A tryptophan on a β-strand, with two phenylalanines nearby, marks this binding site on a cold-shock protein from Bradyrhizobium. The binder is a nanobody that meets it through the CDR3 loop.

Target: MKTGRIISYNNDRGFGWLRNSDGGPDLFVHVSEFPRGYDPVIGQNVSFEIEFDDRRGKTKAVGVRLI

Starting nanobody: DVQLVESGGGLVQAGGSLRVSCAASGRISSNQAIGWFRQAPGKEREFVAAINWGSGSTYYADSVKGRFTISRDSAKNTVYLQMNSLKPEDTAVYYCAAGNYWAEDWLDDPDVWVYWGQGTQVTVSS

The predicted pose of the binder on its target:
């Protein structure tokens, strides 16, 4: 389990970026990974898991929960 | 919102040079990415170059490294792409694009770019 915060979100495109508290690159997150009914707010602290996207060869955040 | 207007496209002979410009209207944040994609007929849109608006850090596709230079003029709210040593393979419509956030590992993916210009045609003849 990793923690961080939402630093960017585009509502029309349904994606954003998380800053990992442990350092490393910022992480892509798709809107489907947020809790149902949550409207992403910049600065929200979250927990998440990191998953490797084999198709793109890139890492992303999954399973986001508010903390 | 950001609106982007490209200019400077045209016909040029192989080995020649051309500069295209992208004038942005609206506020550009210090960590936004501004850059260029291109699309040749029958091909998918491909990444060319990007610049971080605030820091000036740049990133280039391998196919253009050493030949193309991206730069910005913050006073004019404009990004330039200087294209040298042009090849017929560089023939394409060149699109200016803006992303919400500079994520270097993702710059080559058009899906993370939010605002797009209408494009300017660059044709390189042999």
């Amino acid at each position: 389990m990793k923690t961080g915060r939402i630093i960017s979100y585009n509502n029309d495109r349904g994606f954003g970026w998380l800053r990992n508290s442990d350092g490393g690159p910022d992480l892509f997150v798709h809107v489907s990974e947020f809790p149902r009914g949550y409207d992403p707010v910049i600065g929200q602290n979250v927990s998440f898991e990191i998953e490797f996207d084999d198709r793109r060869g890139k890492t992303k955040a999954v399973g986001v929960r508010l903390i | 919102d950001v609106q982007l207007v490209e200019s400077g496209g045209g016909l040029v002979q192989a080995g020649g040079s051309l500069r295209v410009s992208c004038a942005a209207s609206g506020r550009i944040s210090s960590n936004q990415a501004i850059g260029w994609f291109r699309q040749a007929p029958g091909k998918e849109r491909e990444f060319v170059a990007a610049i971080n608006w605030g820091s000036g850090s740049t990133y280039y596709a391998d196919s253009v490294k050493g030949r193309f230079t991206i730069s910005r003029d913050s006073a004019k709210n404009t990004v330039y792409l200087q294209m040298n040593s042009l090849k017929p393979e560089d023939t394409a419509v060149y699109y200016c694009a803006a992303g919400n956030y500079w994520a270097e590992d993702w710059l080559d993916d058009p899906d993370v770019w939010v605002y797009w210009g209408q494009g300017t045609q660059v044709t390189v003849s042999s």

All structures and binding effects here are computed, and only experiments could confirm them. Numbering is sequential along each chain, with no antibody scheme, making that target tryptophan W17. Each step mutates the working design, the best nanobody so far. Mutations lie in CDR3 unless noted.

## Step 1: Y101H

What happens when Y101H puts a smaller ring in the loop?

Result: The design ranks far better, and Y101H is carried forward. Tyrosine packs against target I7, S8, W17 and D26 and hydrogen-bonds to R19 and D26. Histidine gives up S8 and R19 but keeps the rest. Lost contacts hardly explain a gain, though the compact polar ring may fit more comfortably.

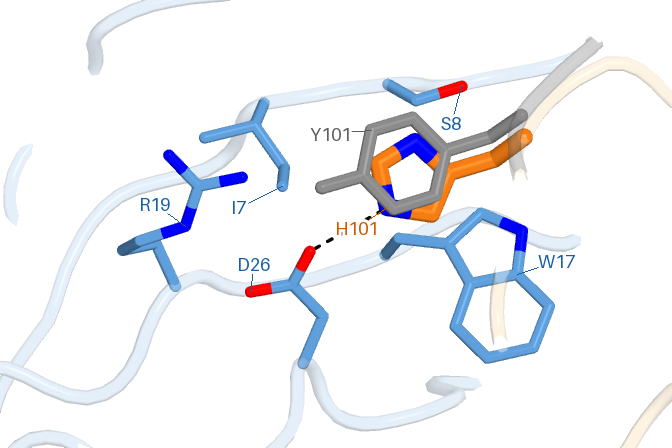
Y101H, with the old side chain gray, the new one orange, and target I7, S8, W17, R19 and D26 blue. The close-ups each come from a single predicted structure, whose polar contacts are dashed; the text follows the consensus of the predictions, so the two can differ.

## Step 2: D109V and W113D

How does the pair D109V and W113D fare?

Result: It ranks far worse and is dropped. Beforehand, D109 forms a salt bridge with target R56, and W113 a backbone hydrogen bond with target R13. The variant cannot be placed reliably, and neither mutation can be blamed alone.

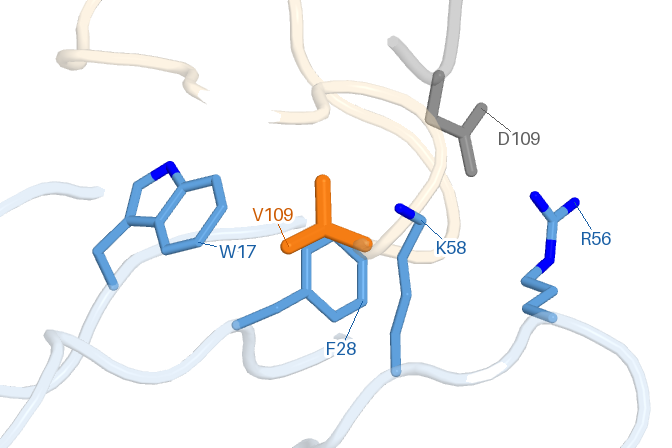
D109V, laid onto the earlier design's pose, with target W17, F28, R56 and K58.

## Step 3: V112I

Does the extra carbon of V112I matter?

Result: Predicted binding is about the same, so valine stays. Valine touches target W17 and F28. Isoleucine also reaches F15, without evident benefit.

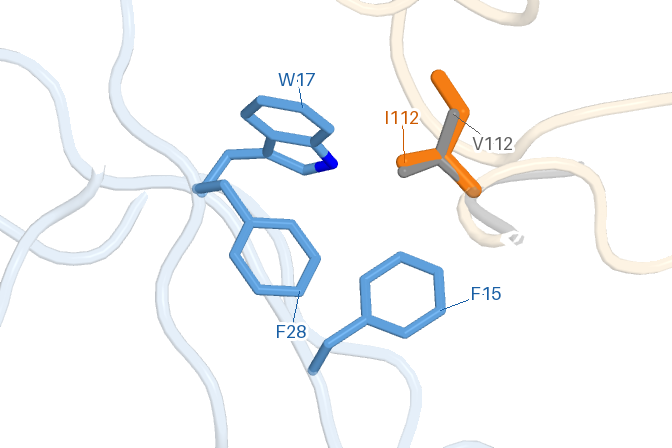
V112I beside target F15, W17 and F28.

## Step 4: A33P

What does A33P do in CDR1?

Result: It brings a predicted gain and joins the working design. Neither residue touches the target consistently, so contacts offer no explanation. Proline restricts the backbone and might steady the binding loops.

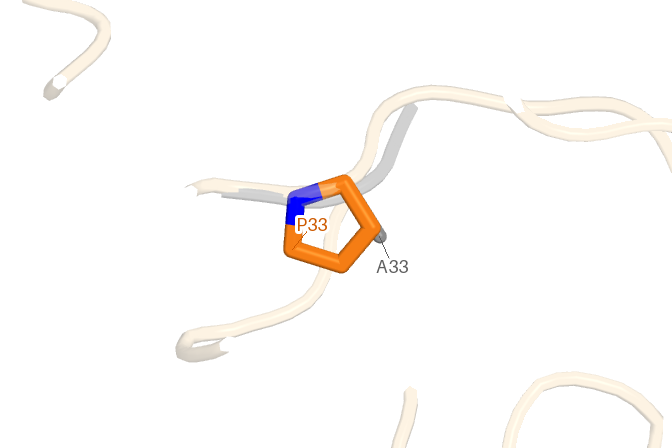
A33P, with no target residue close enough to draw.

## Step 5: H101W and W106F

What follows from changing two rings with H101W and W106F?

Result: Computed binding goes down sharply, and both are discarded. H101 normally lies against target I7, S8, W17 and D26, and W106 against target W17, F28, R56 and K58. No dependable arrangement emerges for the variant, and the two effects cannot be separated.

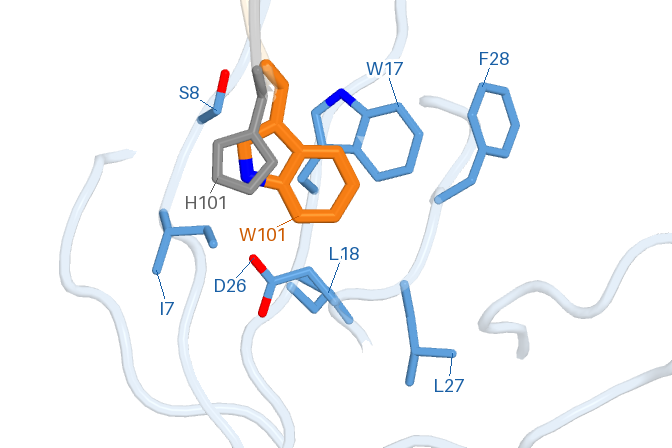
H101W, overlaid on the earlier design's pose, near target I7, S8, W17, D26 and F28.

## Step 6: D105G

How does removing a side chain through D105G affect the ranking?

Result: The variant ranks lower, so D105 remains. The backbone hydrogen bond to target K58 survives, leaving the loss unexplained by contacts. Glycine may make the loop too flexible.

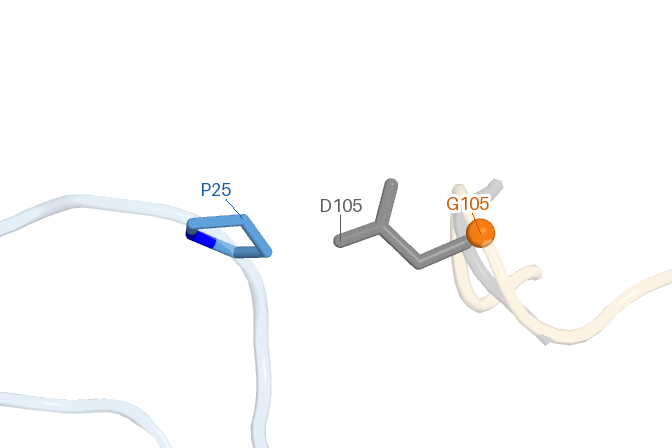
D105G near target P25.

## Step 7: N100S

What does the shorter polar side chain of N100S change?

Result: The ranking is essentially level, and N100 is kept. Asparagine touches and hydrogen-bonds to target N10, whereas serine bonds to target W17. One polar contact apparently substitutes for the other.

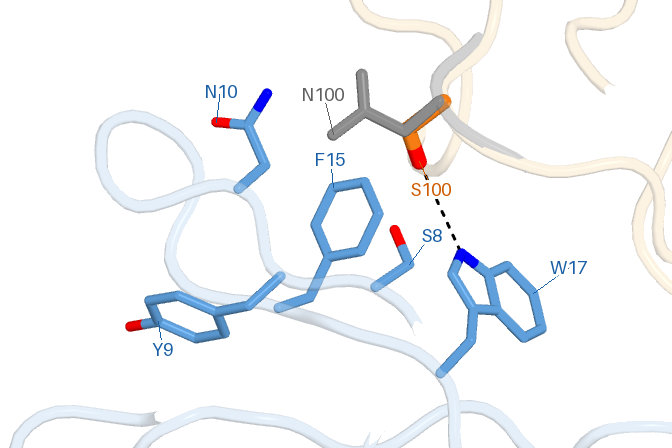
N100S among target S8, Y9, N10, F15 and W17.

## Step 8: W106Q

What happens when W106Q trades an indole for an amide?

Result: Predicted binding is far weaker, so tryptophan stays. Glutamine still touches target W17 and K58 and hydrogen-bonds to R56, but no longer packs against F28 or R56. Binder D111 also loses its salt bridge to target R56. The broad indole probably both covers the aromatic patch and positions that arginine.

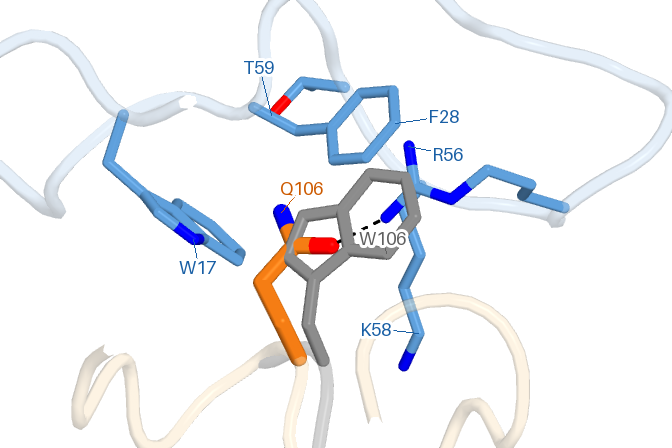
W106Q with target W17, F28, R56, K58 and T59.

## Step 9: D109L

How does D109L, from acidic to hydrophobic, compare?

Result: It ranks worse and is set aside. Leucine rests against target R56 and K58 but cannot make aspartate's salt bridge to R56. This basic patch seems to prefer an opposite charge to packing alone.

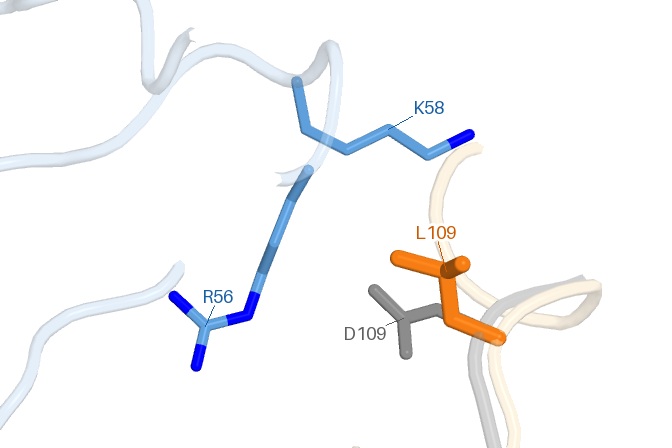
D109L beside target R56 and K58.

## Step 10: H101M

What comes of replacing a ring with a flexible chain in H101M?

Result: The predicted loss is large, and H101 is retained. The variant has no trustworthy placement. Methionine lacks histidine's flat ring and cannot reproduce its side-chain hydrogen bonding near target D26, and either could matter.

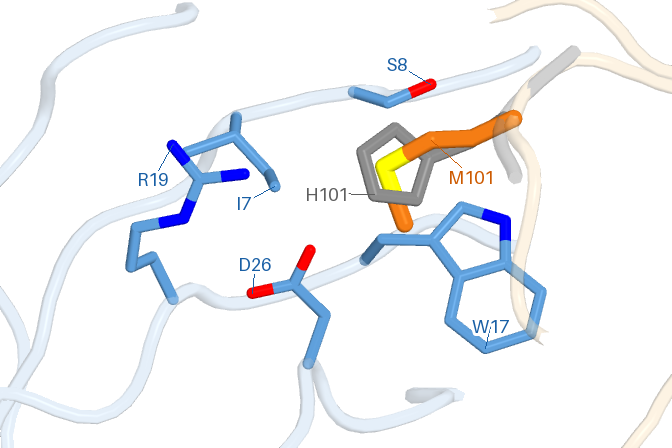
H101M with target I7, S8, W17, R19 and D26.

## Step 11: H101Y

With P33 present, how does the reversal H101Y rank?

Result: Far lower, so histidine stays. Tyrosine keeps histidine's packing partners and its hydrogen bond to target D26, and adds one to R19. As in step 1, more contacts do not mean stronger predicted binding.

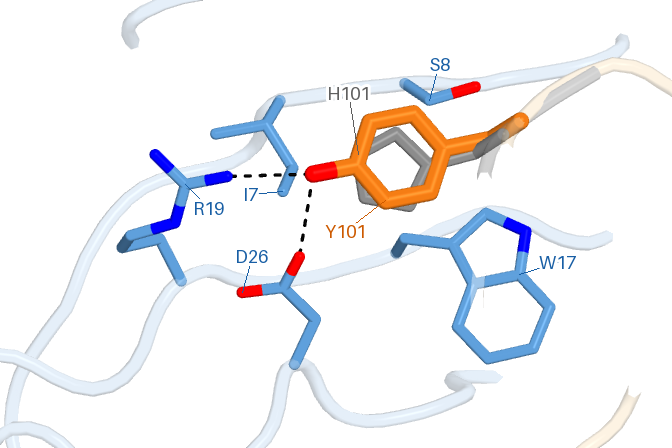
H101Y against target I7, S8, W17, R19 and D26.

## Step 12: N100L and H101Y

What if N100L accompanies H101Y?

Result: The pair ranks far worse, and neither is kept. Leucine loses the hydrogen bond to target N10 while packing against N10 and F15. Binder V114 also gains contact with F15, and Y101 again bonds to target R19. Step 11 suggests H101Y could account for the loss, leaving leucine's effect uncertain.

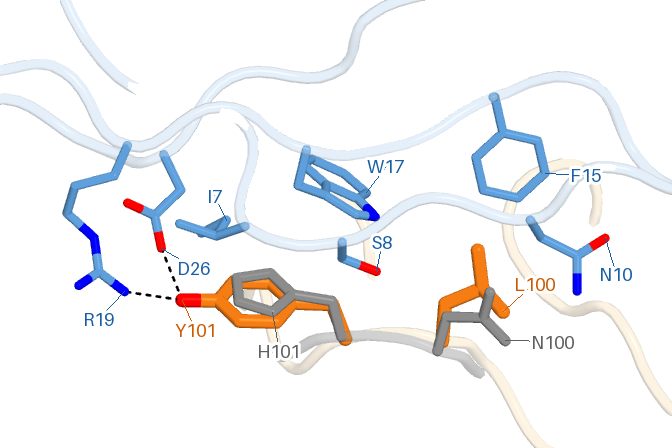
N100L and H101Y with target N10, F15, W17, R19 and D26.

## Step 13: V114E

What is the effect of adding a charge with V114E?

Result: Computed binding goes down steeply, and valine remains. Packing against target R13 gives way to a hydrogen bond with target N10. That bond may not repay the lost packing and the cost of stripping water from glutamate.

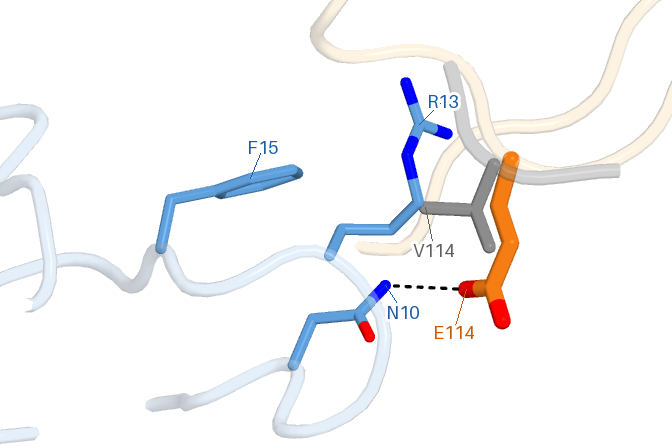
V114E near target N10, R13 and F15.

## Step 14: W106L

How does an aliphatic side chain perform in W106L?

Result: It ranks far lower and is rejected. Tryptophan spans target W17, F28, R56 and K58, while the leucine variant's position is unresolved. Taken with glutamine's result, this suggests a need for a large, flat surface beyond hydrophobicity alone.

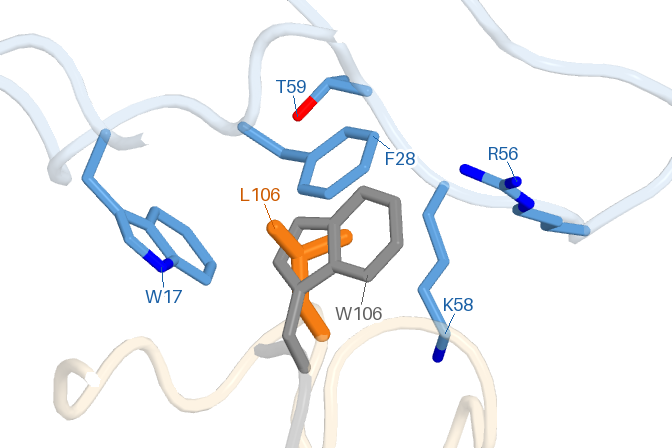
W106L amid target W17, F28, R56, K58 and T59.

## Step 15: N100Y

Where does the bulkier N100Y land?

Result: Predicted binding is weaker, so asparagine stays. Tyrosine lies along target S8, Y9 and N10 but loses the N10 hydrogen bond, and binder H101 stops packing against target D26. The large ring may disturb its neighbor.

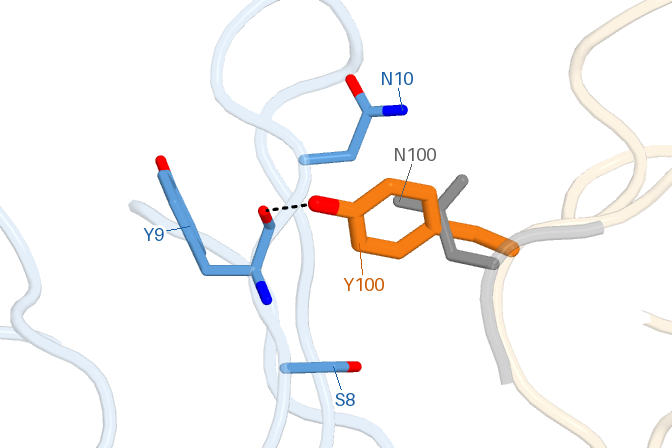
N100Y alongside target S8, Y9 and N10.

## Step 16: V112T

What happens when V112T swaps a methyl for a hydroxyl?

Result: There is a predicted loss, and threonine is dropped. It touches target W17 and F28 but misses F15, which valine reaches in this working design. Binder W106 also loses its packing against target R56, although binder N100 gains hydrogen bonds to target S8 and W17. The aromatic patch probably prefers a nonpolar partner.

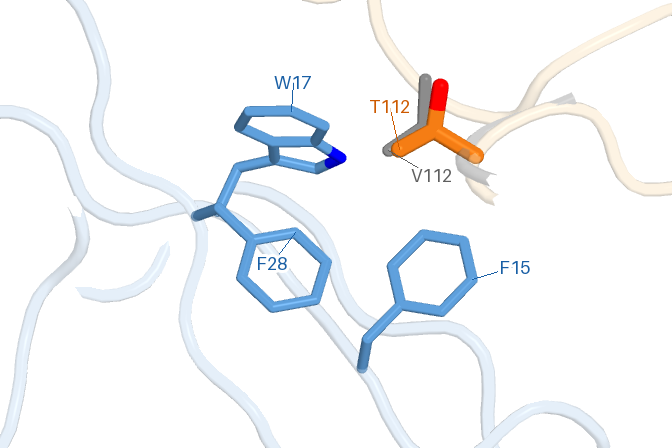
V112T facing target F15, W17 and F28.

## Step 17: D111Y and V112I

How do D111Y and V112I fare together?

Result: The design ranks far higher, and both are adopted. Tyrosine exchanges aspartate's salt bridge to target R56 for packing against target F15, F28 and R56, plus a backbone hydrogen bond to R13. Isoleucine keeps valine's partners, and binder W106 gains a hydrogen bond to the backbone of target T59.

V112I alone changes little in step 3, so tyrosine's coverage of the phenylalanines is the likelier cause. That comparison predates A33P, however, and the two mutations may cooperate.

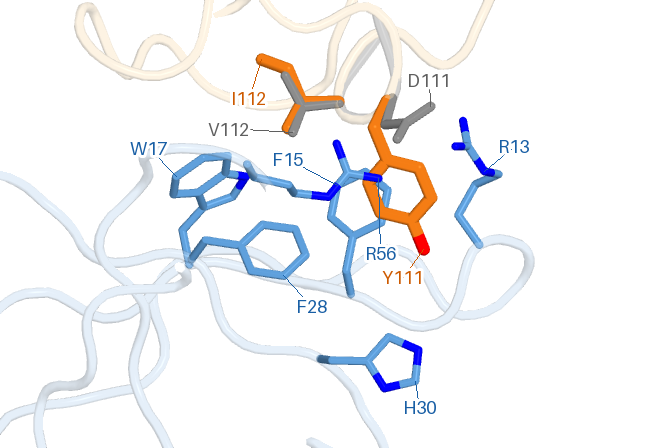
D111Y and V112I with target R13, F15, W17, F28, H30 and R56.

## What the target wants

The best design carries A33P, Y101H, D111Y and V112I. It ranks far better than the start, with a confidently predicted interface.

Final nanobody: DVQLVESGGGLVQAGGSLRVSCAASGRISSNQPIGWFRQAPGKEREFVAAINWGSGSTYYADSVKGRFTISRDSAKNTVYLQMNSLKPEDTAVYYCAAGNHWAEDWLDDPYIWVYWGQGTQVTVSS

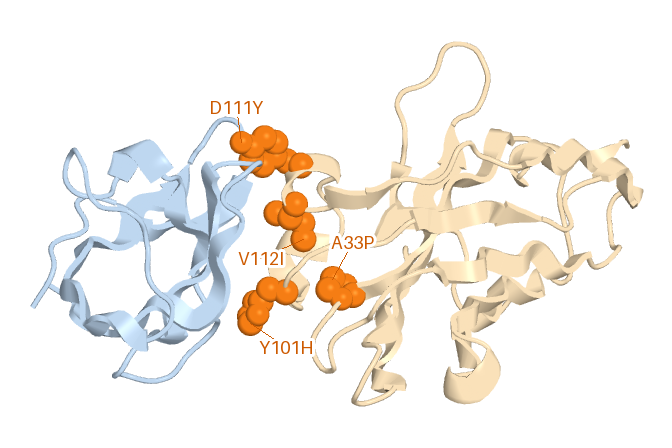
The final complex, with the target pale blue, the binder pale orange and side chains that differ from the start as orange spheres.

The predictions favor covering target F15, W17 and F28 with aromatic and nonpolar binder residues: tryptophan at 106, tyrosine at 111 and isoleucine at 112, the last two tested together. They favor histidine at binder position 101, against target I7, W17 and D26, and a small polar residue at 100. Around this core, binder D108 and D109 pair with target K58 and R56 respectively, and binder V114 rests against target R13. Proline at binder position 33 appears to help indirectly.

The same predictions argue against shrinking binder W106, using tyrosine or methionine at 101, or removing the acid at 109. They also disfavor tyrosine at 100, glycine at 105, threonine at 112 and glutamate at 114.